# Reading a minibinder's interface with a Parcubacteria phosphatase domain

The surface covered by the binder ran across short helices, loops and a strand, with exposed hydrophobic side chains bordered by charged ones. It belonged to a phosphotyrosine protein phosphatase I domain-containing protein from the Parcubacteria group. All structures here were modeled, so every effect on binding is a prediction, not a measurement.

The target, possibly one domain of that protein: MDLKTVLVVCNGNIHRSVIAEFCLNKALEEMNLSKRLIAISRGLQGTLGTALPRGRNLCDYPLEWSLSSPVLDEIGIDISSHCVTLIDISVVEKASLILAMDRAVLVGKSNSLFRQFSKYSYKMRLFRELEGRPEDVPDCFGSSDATLHRHVIRLISTISKGRIDALIAYTGLFEGFR

The starting 76-residue minibinder: MSKMERFARAFREALGGGSADEQVEAIVDAFEDILGDESDYTREELETMVRSTWDHSKNREQAFEALSFILSALLS

Folding the sequences together gives this model.
């Protein structure tokens, strides 16, 4: 009947949340669920008067792109269509579930989901709770460590591919349907 | 006793309240007590999170799980 939305959030909306969006949507399409549930991603950076990210897509960051793109190719993910998009109240209200990539996004003192959108905290979780672990997806942005970039991307991919059941449960996708 | 164990006890005790308002206030009291004076979240902010979670949860188990998550995140 109605399309449910999962909102995935990191600070810049350049790396982790974008990869999660694309991985989740690929898995949802493979399971024939894309007419019922979609992932979207947003960033906190640029809200509350803070400076926007310098680039609009991961490919605008040569170092990070060079470390990430081979891994994205391996998992069959093409993020070239993405453009940095800031979180706002309309997407927060629409979302059935909000997944923060790490605790800094969720509870950070100066700018976070809890600070900006406290009345929606009931539908906020950490992304890794999909695998049963309330832990951070490490922030590899700005790192020259190729192993770290590979680890982060494969962690997101593995969870997204393997834990759609948890996503369905958290969103209540089939509750109230016949 | 750990902070999360203290919360679990306080949550069970809050269920003994006579009204939803009393139960929510007891849970907010527990949040404030466990977070302590070093928290930069005001009581009004905490009440907003607790009340919205209480109102949107299907049952007490779901409320406990969601409130435990919120408290754990605030403690980090």
């Amino acid at each position: 009947m109605d399309l449910k939305t999962v909102l995935v959030v990191c600070n810049g909306n350049i790396h982790r949340s974008v990869i999660a969006e694309f991985c989740l949507n690929k898995a949802l399409e493979e399971m024939n669920l894309s007419k019922r549930l979609i992932a979207i991603s947003r960033g906190l950076q640029g809200t509350l008067g803070t400076a926007l990210p310098r680039g609009r897509n991961l490919c605008d960051y040569p170092l990070e792109w060079s470390l990430s793109s081979p891994v994205l190719d391996e998992i069959g993910i093409d993020i070239s269509s993405h453009c940095v998009t800031l979180i706002d109240i309309s997407v927060v209200e629409k979302a059935s579930l909000i997944l923060a990539m790490d605790r800094a996004v969720l509870v950070g003192k100066s700018n976070s989901l809890f600070r900006q959108f406290s009345k929606y905290s009931y539908k906020m979780r950490l992304f890794r709770e999909l695998e049963g672990r309330p832990e951070d997806v490490p922030d590899c942005f700005g790192s020259s460590d190729a192993t770290l970039h590979r680890h982060v991307i494969r962690l997101i991919s593995t969870i997204s591919k393997g834990r759609i059941d948890a996503l369905i449960a958290y969103t209540g996708l089939f509750e109230g349907f016949r | 006793m750990s902070k999360m164990e203290r919360f679990a006890r306080a949550f069970r005790e809050a269920l003994g309240g006579g009204s939803a308002d009393e139960q929510v206030e007891a849970i907010v009291d527990a949040f404030e007590d466990i977070l302590g004076d070093e928290s930069d979240y005001t009581r009004e902010e905490l009440e907003t999170m607790v009340r919205s979670t209480w109102d949107h949860s299907k049952n007490r188990e779901q409320a406990f799980e969601a409130l435990s998550f919120i408290l754990s995140a605030l403690l980090s």

Binder helices 3 and 4 lay across the target's F114 and Y122, with salt bridges to its R115 and E175. Throughout, residues numbered above 100 belong to the target, and the rest to the binder. Each mutant was built on and compared with the best design so far, which we'll call the reference.

## 1. K58R

We began with K58R, which left predicted affinity about the same. In this binder loop, arginine preserved lysine's salt bridge to target E175 and also reached F177. The added contact brought no evident benefit, and the starting design remained the reference.

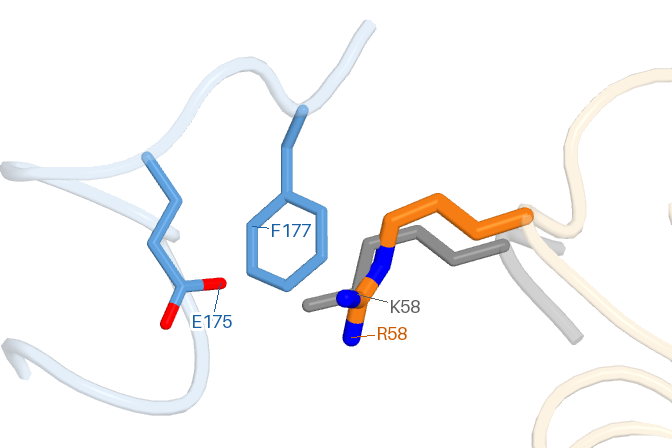
K58R beside target E175 and F177, with the old side chain gray, the new one orange and target residues blue. In every panel, a dashed line is a polar contact in that particular model; the discussion ignores those that don't recur across predictions.

## 2. K58S/F69E

With K58S/F69E, computed binding went down sharply. Serine lost the bridge to target E175. On helix 4, F69 had rested against target L106, R125, L126 and E129. Glutamate traded that packing for a salt bridge to R125, while placing its negative charge near E129. Either edit could have contributed, and neither was kept.

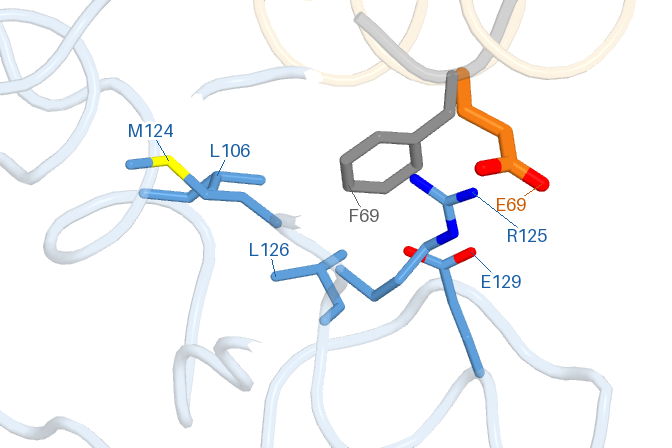
F69E with target L106, R125, L126 and E129.

## 3. K58Y/F69M/S76P

K58Y/F69M/S76P also underperformed badly in silico and was dropped. Tyrosine only grazed target E175, methionine made little contact with R125 and E129, and the terminal proline drew away from R103. New hydrogen bonds elsewhere apparently could not offset these losses.

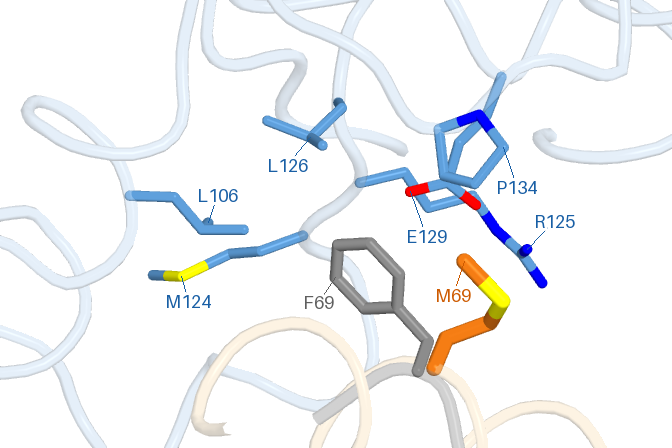
F69M with target L106, R125, L126 and E129.

## 4. A73M

A73M was expected to enhance affinity and became the reference. On helix 4, alanine had reached only target F114, whereas methionine also met L106 and L126. Its long, flexible side chain probably filled hydrophobic space that alanine had left empty. Binder H56 also gained a hydrogen bond to target Y122.

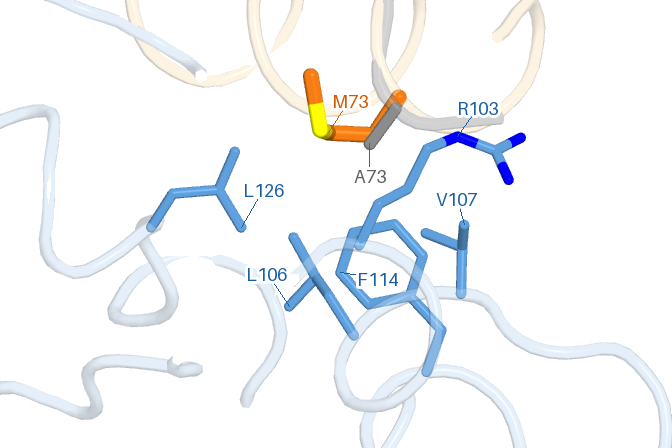
A73M among target L106, F114 and L126.

## 5. Y41D/H56V/F69Y

Predicted affinity held roughly level for Y41D/H56V/F69Y, so the reference stood. Loop residue 41 exchanged packing against target F114 and R115 for a salt bridge to R115. Valine on helix 3 lost histidine's hydrogen bond to Y122 but stayed beside that ring. Y69 added hydrogen bonds to target E129 and the L126 backbone, while binder M73 slipped off F114. Gains and losses may have canceled.

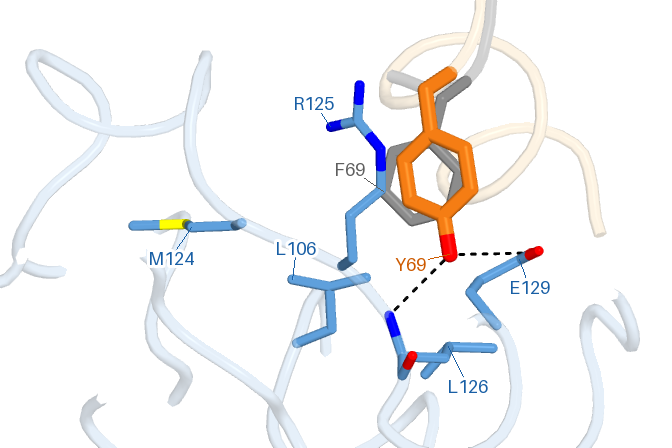
F69Y beside target R125, L126 and E129.

## 6. H56E/F69Y

H56E/F69Y outperformed the reference in silico and replaced it. Glutamate lay against target Y122 without histidine's hydrogen bond. Tyrosine gave up phenylalanine's contact with L106 but kept a ring against R125 and E129, and again hydrogen-bonded to E129 and the L126 backbone. That chemistry plausibly suited this polar edge, although the two edits were not separated.

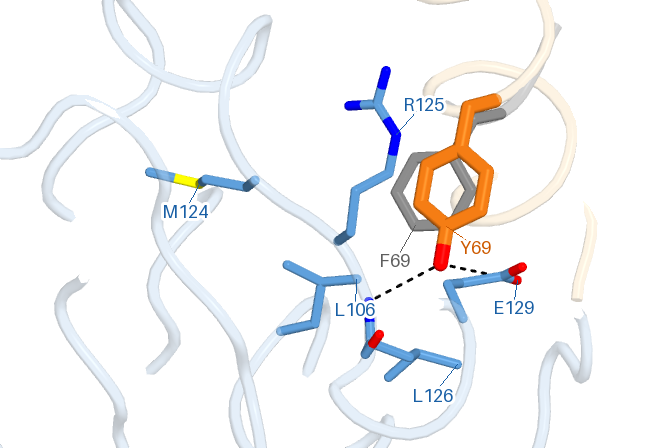
F69Y with target L106, R125, L126 and E129.

## 7. E45Q/Y69A

Predicted affinity was lower for E45Q/Y69A, which was set aside. Neutral glutamine on helix 3 lost the salt bridge to target R115. Alanine removed the ring and hydrogen bonds at position 69, leaving only a glancing contact with R125. Either loss could explain the decline.

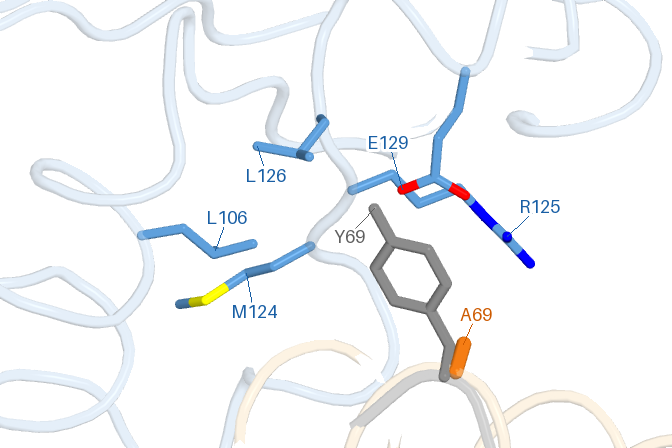
Y69A near target R125, L126 and E129.

## 8. M49I

M49I made little difference to computed binding and was not adopted. Methionine on helix 3 had touched target F114 and S118, while the branched isoleucine touched S118 and S121. Direct contact with F114 therefore seemed dispensable from this position.

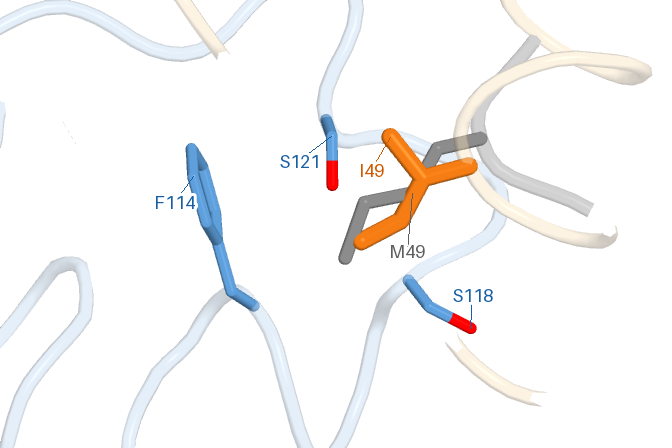
M49I with target F114, S118 and S121.

## 9. M49Y

M49Y was expected to reduce affinity, so methionine stayed. Tyrosine retained the old contacts, added target S121 and hydrogen-bonded to the F114 backbone. However, binder D40 lost a salt bridge to R115. The rigid ring may have disturbed the neighboring fit, a reminder that added contacts need not help.

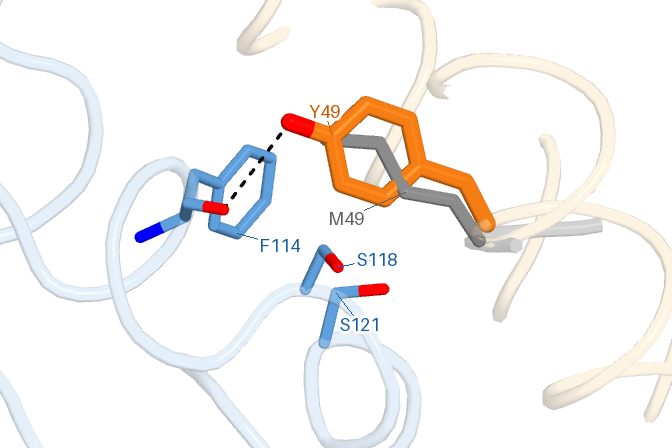
M49Y with target F114, S118 and S121.

## 10. D55E

Computed binding scarcely moved with D55E, and the reference was unchanged. Neither acidic side chain on helix 3 made lasting contact with the target. Binder A66 settled against target Y122, without apparent benefit.

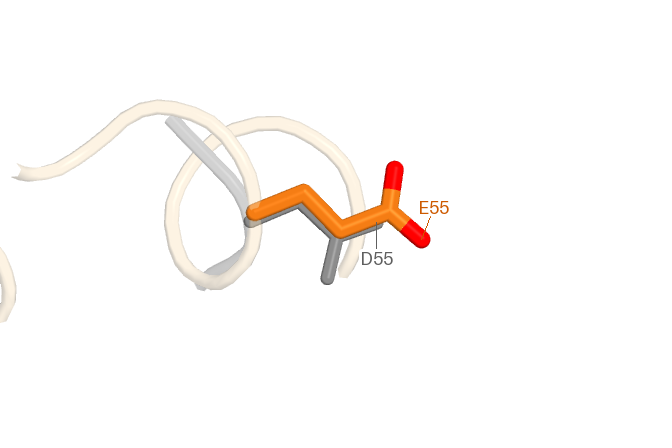
D55E, with no target residue close enough to be drawn.

## 11. E56L

E56L performed much like the reference in silico and was not kept. Leucine maintained contact with target Y122 and also reached R178. Since a hydrophobic side chain served about as well, glutamate's charge was probably unnecessary here.

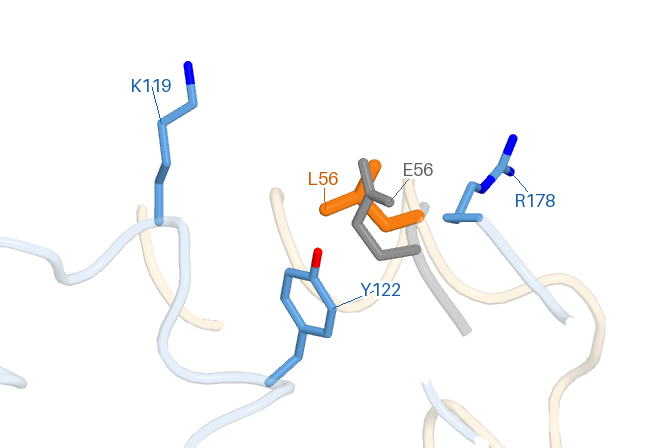
E56L near target K119, Y122 and R178.

## 12. T48A/S52G/A66K

Computed binding went up with T48A/S52G/A66K, making it the new reference. On helix 3, alanine kept threonine's contacts with target S118 and K119, while glycine lost serine's hydrogen bond to the K119 backbone. On helix 4, lysine lay against Y122, which alanine had only brushed. Binder Y41 also gained a hydrogen bond to the target's V107 backbone. Smaller side chains may have eased the fit while lysine covered the ring, but no edit was tested alone.

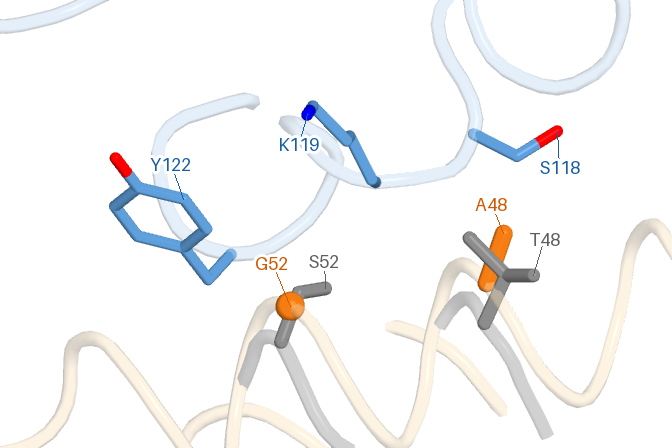
T48A and S52G opposite target S118, K119 and Y122.

## 13. E65A/I70V

E65A/I70V underperformed in silico and was discarded. Both edits shortened side chains on helix 4. Alanine lost a marginal contact with target R125, while valine still met F114 and S121. Looser packing was possible, but the contacts did not clearly explain the result.

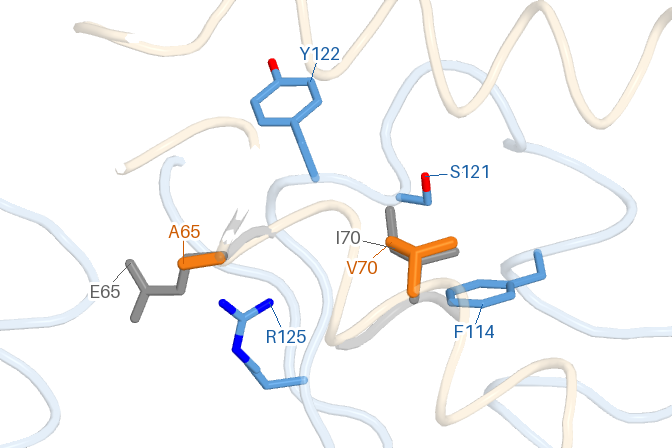
I70V and E65A with target F114, S121 and R125.

## 14. Y69E/I70L

For Y69E/I70L, predicted affinity was far lower, and the reference stood. Glutamate again formed a salt bridge to target R125, at the expense of tyrosine's packing and hydrogen bonds. Leucine kept F114 but lost S121, and binder K66 left Y122. As in mutant 2, charge pairing seemed a poor substitute for the ring, though another edit was again involved.

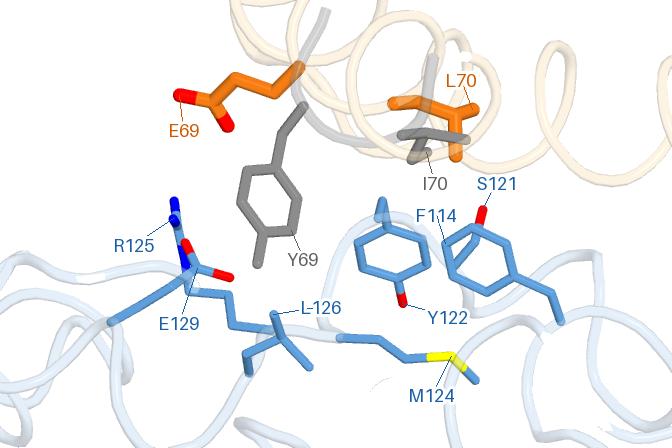
Y69E and I70L with target F114, S121, R125 and E129.

## 15. E45R/A48G/K58D

E45R/A48G/K58D left computed binding essentially unchanged and was not adopted. The salt bridges from positions 45 and 58 to target R115 and E175 disappeared, and glycine loosened contact with S118 and K119. Arginine lay along R115 and hydrogen-bonded to its backbone despite their like charges, perhaps compensating. Neither bridge appeared essential, which pointed toward position 69 in the declines of mutants 2, 3 and 7.

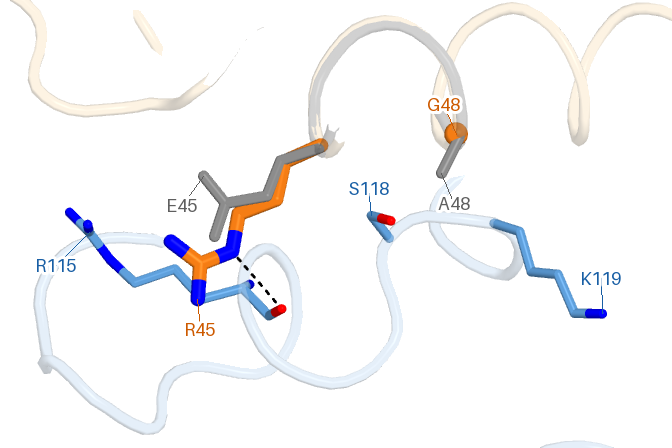
E45R and A48G near target R115, S118 and K119.

## 16. Y41F/T53I/E56F

Y41F/T53I/E56F was expected to reduce affinity greatly and went no further. Phenylalanine at 41 still met target F114 and R115 but lost tyrosine's hydrogen bonds to S112 and the V107 backbone. Both new helix 3 residues touched Y122, while binder K66 lost its packing there and M73 left target L126. Crowding around Y122 and the missing hydroxyl were both plausible causes.

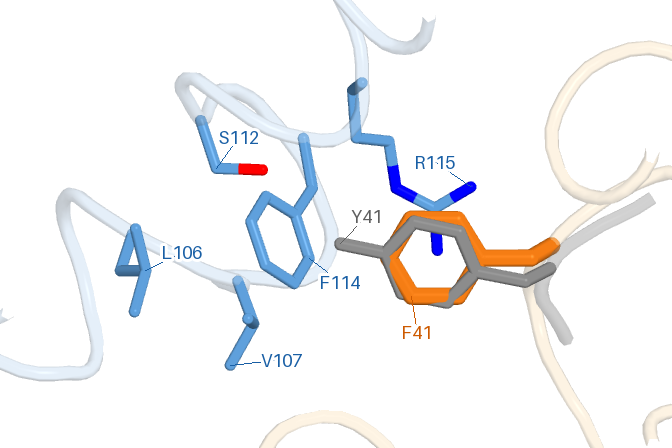
Y41F with target V107, S112, F114 and R115.

## 17. M49F/Y69N/S76K

Computed binding fell steeply with M49F/Y69N/S76K, and none of its edits was kept. Phenylalanine added contact with target S121, while binder Y41 lost F114, echoing the nearby disturbance seen with M49Y. Asparagine only skimmed the target strand and E129, and the terminal lysine lost serine's hydrogen bond to R103. All three could have contributed.

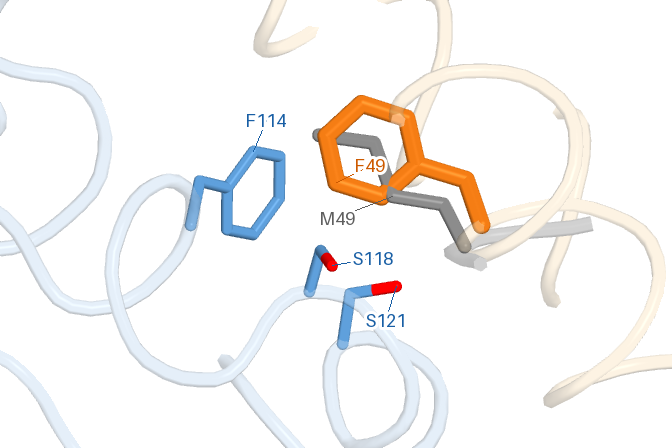
M49F with target F114, S118 and S121.

## What the predictions favored

Mutant 12 was the best design overall, carrying T48A/S52G/H56E/A66K/F69Y/A73M. Its interface was modeled with confidence, and its predicted affinity was far higher than at the start.

Its sequence: MSKMERFARAFREALGGGSADEQVEAIVDAFEDILGDESDYTREELEAMVRGTWDESKNREQAFEKLSYILSMLLS

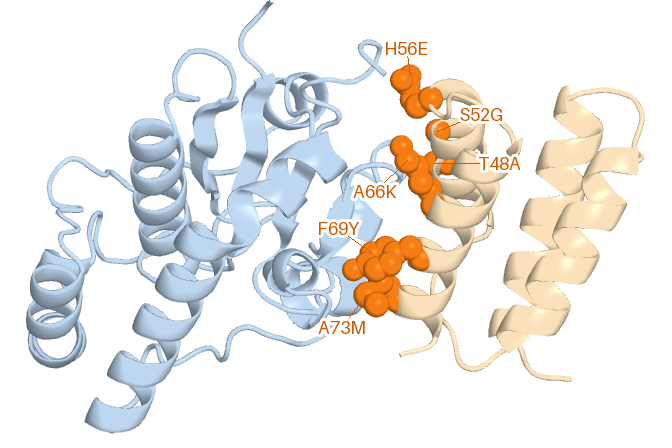
The final complex, with the target pale blue, the binder pale orange and side chains that differ from the start as orange spheres.

The predictions favored hydrophobic cover over target F114, supplied by binder M49, I70, M73 and L74. Methionine at 73, which also reached target L106 and L126, was the only edit to raise predicted affinity alone. Position 69 appeared to want an aromatic ring, plausibly best as a tyrosine bonding to target L126 and E129. Binder Y41 provided similar packing and hydrogen bonding near target V107 and S112.

Small residues at 48 and 52 were favored together with lysine at 66, which joined binder T53 and E56 around target Y122. Position 56 accepted glutamate or leucine, and the salt bridges from 45 and 58 seemed negotiable. The predictions argued against a ring at 49 and, most consistently, against losing the ring at 69: every mutant without it had lower computed binding, although each carried other edits too.